Engineer: The target is a DUF305 domain-containing protein from Deinococcus: MRRVALVLLLTGGAFAAGNTFQGLMDSAMMRMHAGMHAATPSGNPDRDFLTMMIPHHQGAVDAAKAELLYGKDPQVRRLAQEILTEQALEIDYMHRLLESRTAALQGQNQP

The starting design is an antibody Fv: VH: QVQLVQSGAEVKKPGASVKVSCKAFGYTFTDYYIHWVRQAPGQGLEWVGWINPEFGGPNYAQKFQGRVTMTRDTSISTAYMELSRLRSDDTAVYYCARSPQTNMAMDIWGQGTMVTVSS VL: DIQMTQSPSSVSASVGDRVTIACRASESVRESVNWYQQRPGKAPQLLIYAASRLQSGVPSRFSGSGSGTDFTLTINSLQPEDFATYYCQQYSARSITFGGGTKLEIK

A model of the two together, with the target as the first chain:
């Protein structure tokens, strides 16, 4: 596993780990792994699916961006752009699903 | 401060091509998708396609596949739409607009470019 | 190809009225609908995104609701500046479709 020192290069983006294809792929895996480990099982399958799938999708978006930055095959690059767009839309939707369920719980316990 | 500024009106003959430019100001050009949306006189809005300026990957509406090319130049924060084999029903105002990739909400629009196709 | 059908195509209303504009998708689009206002001679302006989220700077008299196939834009307490045409827009990774528009005329 590569060094975590590359976190300082990431400003609001999905990229980390320097300016190589392999470095960006390693960072994608690290970000995904960290997000999945932060997901604490709640016992509710719908919530647990969302909290695991969001970081999983973020890893795919990060990997797609690495291909779009360094890849040269037009067909593979087109597939990567499709992956990026589709999974970014799904991440936003999964966040909204998760937030509405969390807000309902907090609304019962909050003003 | 955040704005999109488009090139001026064009008059073209059927069979010609037109290339419209859209220059971004006041934000990081590569953080947002650029859409092209047209509106024929007295008609509704019609999506033509988008481009991801960070990587240059476009996505075109099926109706325009094979006639439209969307490009960008990140060094001057400018997107382009070229429409070929023009016909009279391509007469419209062509807008560029930006959106985030997460919800495709077009929050900033250019002023529009009138393209007239007439014999 | 997802069709977005707006109704009514036009509506006449008075200042202070509550106006509701409907948009129906030909297949489920989840909550992937945005709404725009277009004043005559102007570019469209975003009002609502992701079905129900109010864009920054948009007055709170505007609201959106719906999921799946049926969506609404509501204007509570209509104001003179709300005279415009309104469009819904669905989005997906592959395509974007606008509704046909609803022209709101102030009596």
């Amino acid at each position: 596993m590569r060094r975590v020192a590359l976190v300082l290069l990431l400003t609001g983006g999905a990229f980390a780990a320097g300016n190589t294809f392999q470095g960006l792929m390693d960072s994608a895996m690290m970000r995904m792994h960290a997000g999945m480990h932060a997901a604490t099982p709640s016992g509710n399958p719908d919530r647990d699916f969302l909290t695991m799938m969001i970081p999983h999708h973020q890893g795919a978006v990060d990997a797609a961006k690495a291909e779009l930055l360094y890849g040269k095959d037009p067909q593979v690059r087109r597939l990567a752009q499709e992956i990026l767009t589709e999974q970014a839309l799904e991440i936003d939707y999964m966040h909204r699903l998760l937030e509405s369920r969390t807000a309902a719980l907090q609304g019962q316990n909050q003003p | 401060q955040v704005q999109l500024v488009q090139s001026g009106a064009e008059v073209k003959k059927p069979g010609a091509s037109v290339k419209v430019s859209c220059k971004a100001f006041g934000y990081t050009f590569t953080d947002y998708y650029i859409h092209w949306v047209r509106q024929a006189p007295g008609q509704g809005l019609e999506w033509v396609g988008w481009i991801n300026p960070e990587f240059g990957g476009p996505n075109y509406a099926q109706k325009f596949q094979g006639r439209v090319t969307m490009t960008r130049d990140t060094s001057i924060s400018t997107a382009y739409m070229e429409l070929s084999r023009l016909r009279s029903d391509d007469t419209a105002v062509y807008y560029c607009a930006r959106s985030p990739q997460t919800n495709m909400a077009m929050d900033i629009w250019g002023q529009g470019t009138m393209v007239t196709v007439s014999s | 190809d997802i069709q977005m059908t707006q109704s009514p195509s036009s509506v006449s209303a008075s200042v202070g009225d509550r106006v509701t504009i409907a948009c129906r998708a030909s297949e489920s689009v989840r909550e992937s609908v945005n709404w725009y206002q277009q004043r005559p001679g102007k570019a469209p302006q975003l009002l609502i995104y992701a079905a129900s989220r109010l864009q920054s700077g948009v007055p709170s008299r505007f609201s959106g609701s719906g999921s799946g196939t049926d969506f609404t834009l509501t204007i509570n307490s209509l104001q003179p500046e709300d005279f415009a045409t309104y469009y819904c827009q669905q989005y997906s990774a592959r395509s974007i479709t606008f509704g046909g528009g609803t022209k709101l005329e102030i009596k």

How does it sit?

Analyst: It lies across a helical surface. With each chain numbered sequentially, VH Y33, W50 and N52 gather around target Q81, VH F55 rests in a leucine-rich patch, and CDR-H3 covers target A88, L89 and D92. VL meets the stretch from target T85 to R96. All structures and binding effects here are computed predictions, with no laboratory measurement behind them.

Engineer: The first round makes VH Y33L and W50A. The tyrosine hydrogen-bonds to target Q81 and T85, and the tryptophan lies against Q81. What happens?

Analyst: Predicted binding is greatly reduced, and the starting design stays. No reliable pose emerges. Losing both rings and the hydroxyl probably strips support from target Q81, though the replacements cannot be judged separately.

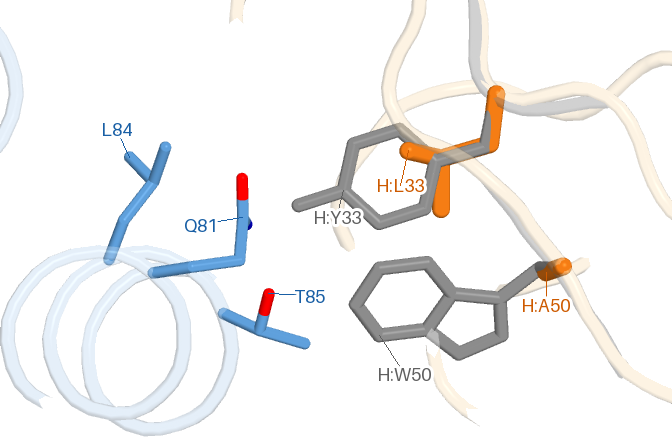
VH Y33L and W50A overlaid on the earlier pose, with old side chains gray, new ones orange, and target Q81, L84 and T85 blue. Dashes in these pictures mark polar contacts in a single prediction; some don't hold up in repeat predictions, and the text doesn't count them.

Engineer: What about VH Q101N and M104L, where the old residues touch target A88 and L89, respectively?

Analyst: Predicted binding is improved, and both carry forward. Those contacts persist, and VH Y33 now also presses against target T85. The shorter amide and less flexible leucine may fit the helix more snugly, but either could be responsible.

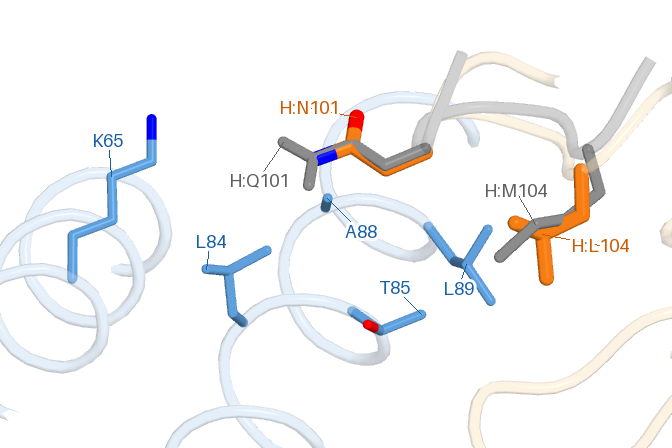
VH Q101N and M104L near target T85, A88 and L89.

Engineer: Next come VH N103F and VL A50Y. The asparagine grazes target L89, and the alanine sits against target R96.

Analyst: The pair is predicted to be very harmful and is dropped. The complex is too uncertain to read contacts from, but the rings may need more room than these positions offer.

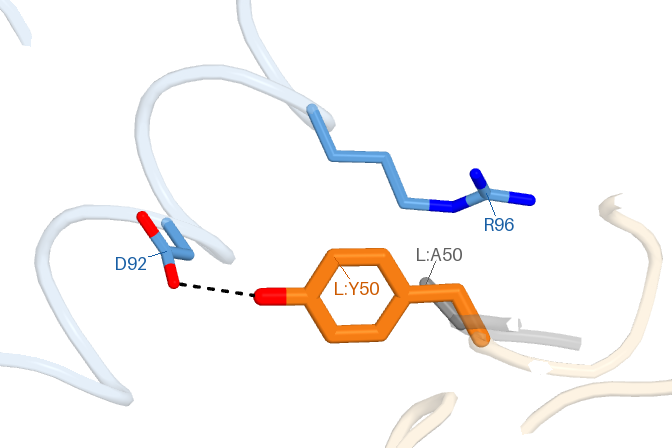
VL A50Y beside target D92 and R96.

Engineer: And VL S92Y alone? That serine only brushes target L89.

Analyst: Predicted binding is reduced, so serine stays. The tyrosine finds no consistent contact, while VL E31 loses its packing against target Y93, and VL A93 against target T85 and E86. The bulky ring may displace the surrounding loops.

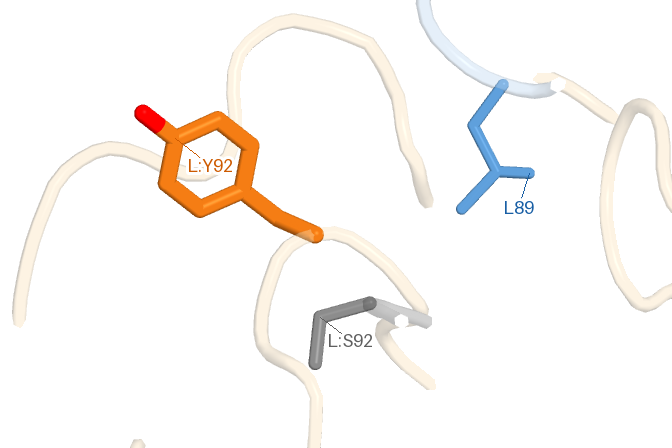
VL S92Y near target L89.

Engineer: How do VH F55Q and VL A93I fare? The phenylalanine nestles against target K65, L68, L69 and L84, and the alanine against target T85 and E86.

Analyst: Predicted binding is sharply reduced, and neither is kept. The antibody has no dependable placement. Polar glutamine probably covers the leucines poorly, and isoleucine may crowd the helix.

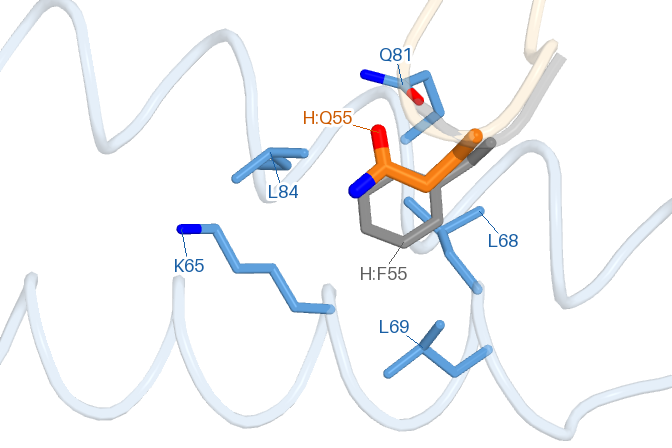
VH F55Q among target K65, L68, L69 and L84.

Engineer: This round makes only VH Y33Q, replacing the ring that lies against target T85 and hydrogen-bonds to it and Q81.

Analyst: That is predicted to be very harmful by itself, so tyrosine remains. No clear binding arrangement results. Glutamine can form hydrogen bonds too, which suggests that the ring's shape and reach matter.

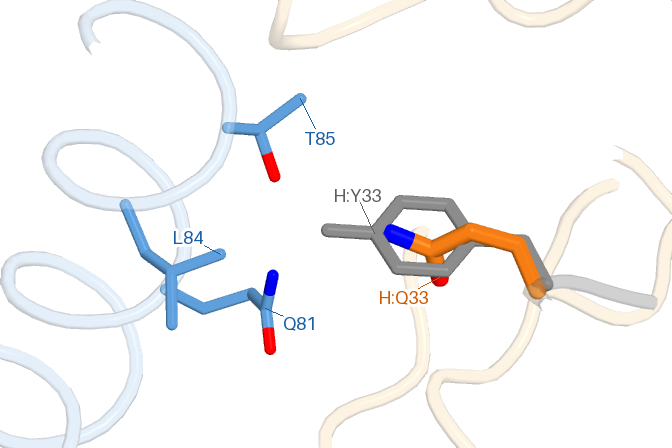
VH Y33Q beside target Q81, L84 and T85.

Engineer: What of VL R30L and S92N? The arginine leans on target Y93, and the serine skims target L89.

Analyst: Together they are predicted to be helpful, giving the best design so far. Leucine still meets target Y93, and asparagine hardly reaches L89, so the contacts do not explain the gain. Leucine may suit the aromatic surface better, but its share is not isolated.

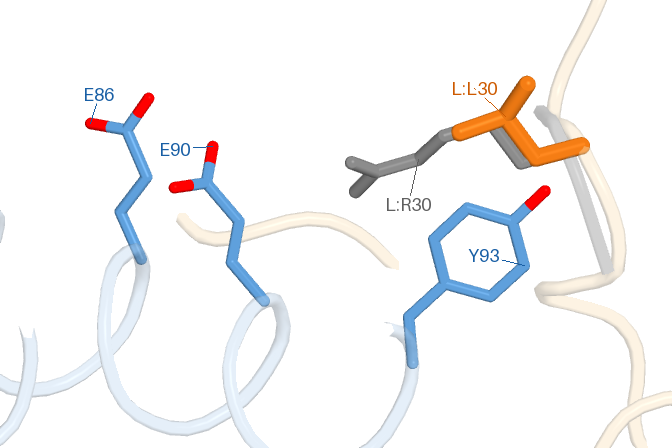
VL R30L with target E86, E90 and Y93.

Engineer: Now VH N103E and VL R53S. The asparagine is at the edge of target L89. The arginine lies against target R96, despite their like charges, and forms a salt bridge with target E99.

Analyst: Predicted binding is greatly reduced, and both are discarded. Without a trustworthy pose, the cause is uncertain. Serine cannot keep that salt bridge, and glutamate may be repelled by nearby target D92.

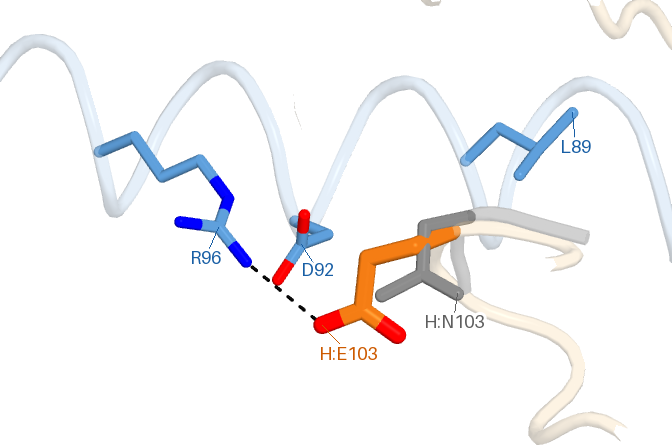
VH N103E near target L89, D92 and R96.

Engineer: What does VH G57V do? The glycine makes only glancing contact with target Q81.

Analyst: Predicted binding is improved, and valine joins the best design so far. It packs against target Q81, while VH W50 gives up that contact, and the VH F55 backbone gains a hydrogen bond to target R77. A compact side chain plausibly fills spare room and settles CDR-H2.

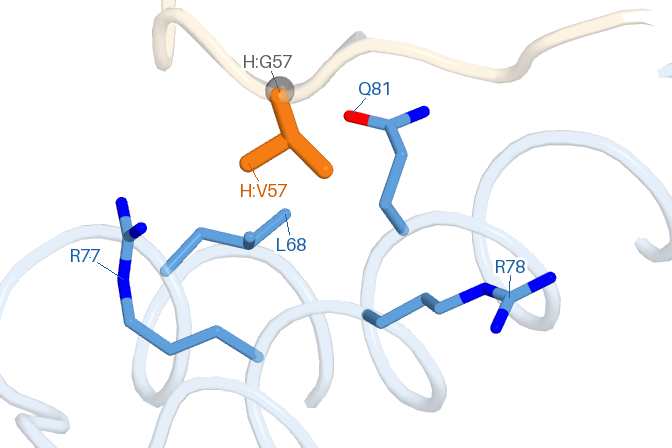
VH G57V beside target L68, R77, R78 and Q81.

Engineer: Then come VH Y33H and V57W. The tyrosine engages target Q81 and T85, and the valine rests on Q81.

Analyst: They are predicted to be strongly harmful, so neither stays. The modelled pose is unreliable. Histidine may fall short of tyrosine's hydrogen-bond partners, and tryptophan may overfill the valine's space.

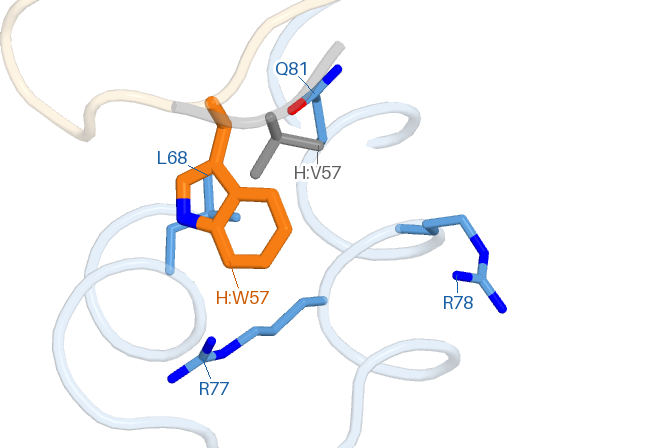
VH V57W near target L68, R77, R78 and Q81.

Engineer: And VH Y33N with N103F? The old residues are the hydrogen-bond partner of target Q81 and T85 and a marginal neighbor of target L89.

Analyst: Predicted binding is severely reduced, and the pair is set aside. No convincing complex forms in the prediction. Losing the tyrosine could be enough, judging from VH Y33Q, so the phenylalanine's own effect remains unknown.

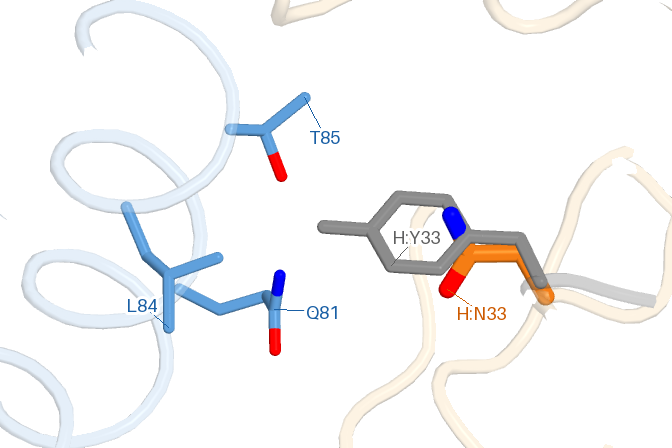
VH Y33N with target Q81, L84 and T85.

Engineer: What about VH F55Q with V57R? The phenylalanine meets target K65, L68, L69 and L84 and makes a backbone hydrogen bond to target R77, while the valine meets target Q81.

Analyst: Predicted binding is greatly reduced, and neither is kept. There is no credible pose. Glutamine likely sacrifices hydrophobic packing, while arginine may bring positive charge close to target R77 and R78.

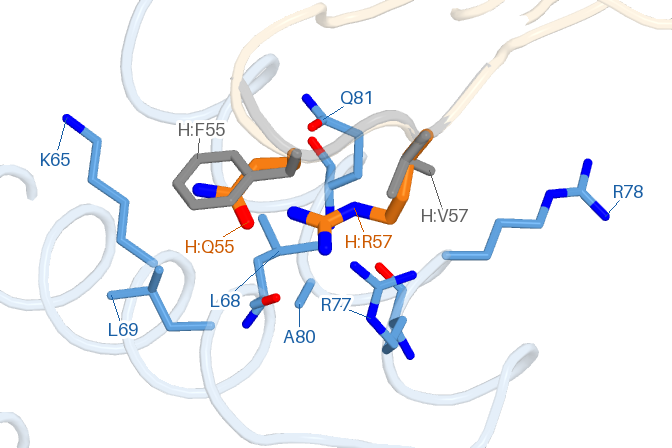
VH F55Q and V57R overlaid on the earlier pose, near target L68, L69, R77, R78 and Q81.

Engineer: Next are VH F55D and T102H. The phenylalanine covers the target's leucine patch, and the threonine touches target D92.

Analyst: This pair is predicted to be very harmful and is not carried forward. The antibody's position is unresolved. Burying aspartate's charge among leucines is probably costly, and histidine may fit poorly in the threonine's place, but the loss cannot be assigned to either alone.

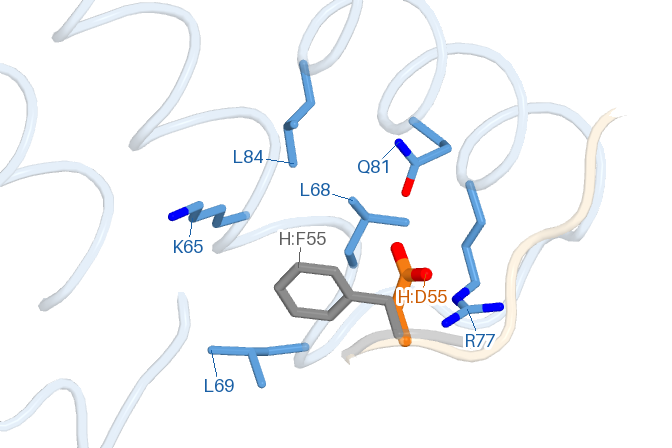
VH F55D overlaid on the earlier pose, among target K65, L68, L69 and L84.

Engineer: How about VH V57H and VL A93K? The valine contacts target Q81, and the alanine target T85 and E86.

Analyst: Predicted binding is sharply reduced, so both are dropped. Histidine touches target L68, R77 and Q81 and hydrogen-bonds to R77. VH W50 regains target Q81, and VL R94 gains a salt bridge to target E86. However, lysine only grazes target E86 and L89, VH F55 loses its backbone hydrogen bond, and VH N101 leaves target A88. The added contacts may come at the cost of overall fit.

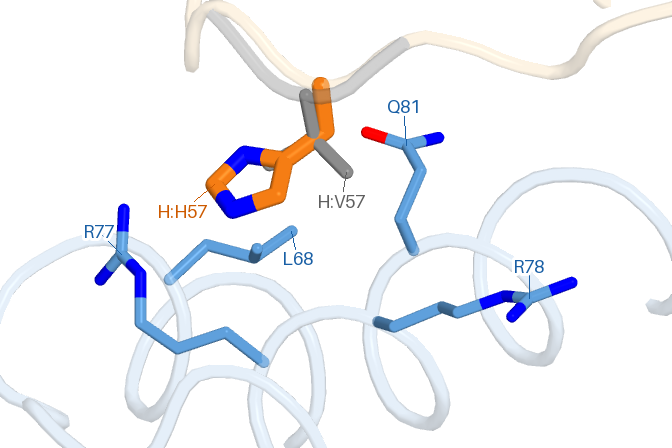
VH V57H beside target L68, R77, R78 and Q81.

Engineer: Now VH L104M and VL E31G. The leucine lies against target L89, while the glutamate touches target Y93 and forms a salt bridge with R96.

Analyst: The pair is predicted to be harmful and is not kept. Methionine retains target L89, but glycine scarcely reaches Y93 or R96. Packing also disappears between VH Y33 and target T85, and between VH N101 and target A88. The missing salt bridge probably matters, and methionine may undo some of the earlier gain.

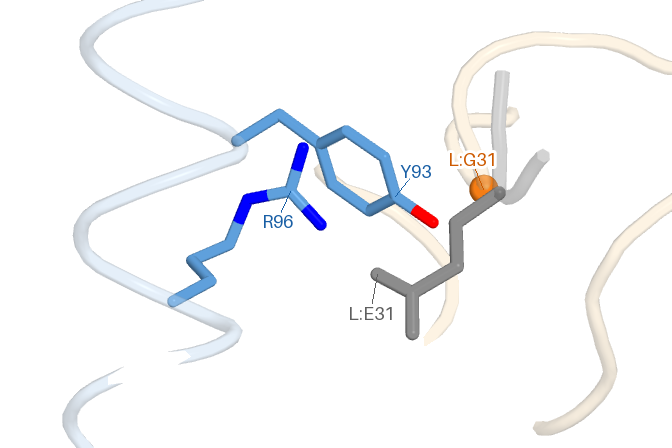
VL E31G near target Y93 and R96.

Engineer: And VH N101D with VL Y91F? The old residues rest on target A88 and L89, respectively.

Analyst: Predicted binding is greatly reduced, so neither is adopted. Both contacts survive and do not explain the drop. A poorly accommodated charge or the missing hydroxyl could contribute.

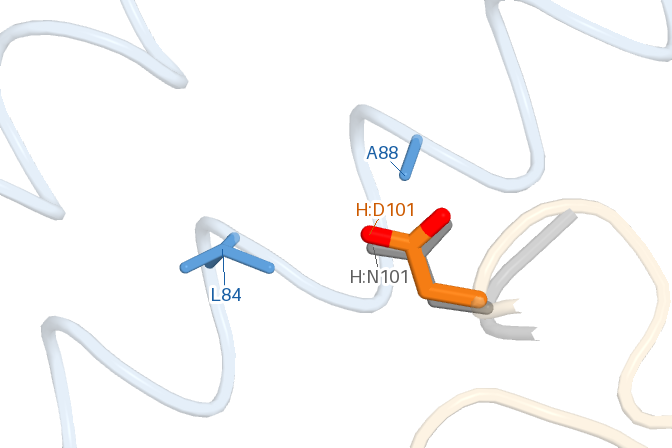
VH N101D beside target L84 and A88.

Engineer: Which design ranks highest overall?

Analyst: The one carrying VH G57V, Q101N and M104L with VL R30L and S92N, whose predicted binding is greatly improved over the start, with a confidently modelled interface: VH: QVQLVQSGAEVKKPGASVKVSCKAFGYTFTDYYIHWVRQAPGQGLEWVGWINPEFGVPNYAQKFQGRVTMTRDTSISTAYMELSRLRSDDTAVYYCARSPNTNLAMDIWGQGTMVTVSS VL: DIQMTQSPSSVSASVGDRVTIACRASESVLESVNWYQQRPGKAPQLLIYAASRLQSGVPSRFSGSGSGTDFTLTINSLQPEDFATYYCQQYNARSITFGGGTKLEIK

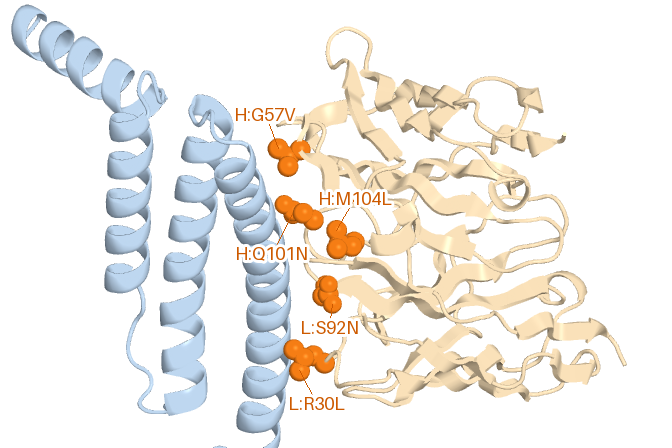
The whole final complex, with the target pale blue, the binder pale orange, and side chains that differ from the start as orange spheres.

Engineer: What does this target want from a binder?

Analyst: The predictions favor tyrosine at VH 33, hydrogen-bonding to target Q81 and T85, and a compact valine at VH 57 against Q81. Single replacements support both. Paired replacements suggest a hydrophobic ring at VH 55 for the leucine patch, neutral asparagine at VH 101 by target A88, and leucines at VH 104 and VL 30 against target L89 and Y93. They also favor keeping VL Y91 on target L89 and the salt bridges from VL E31 to target R96 and VL R53 to target E99.

The predictions disfavor replacing VH Y33 or putting tyrosine at VL 92. Less certainly, they argue against polar residues at VH 55, large ones at VH 57, VL 50 or VL 93, and added negative charge in CDR-H3.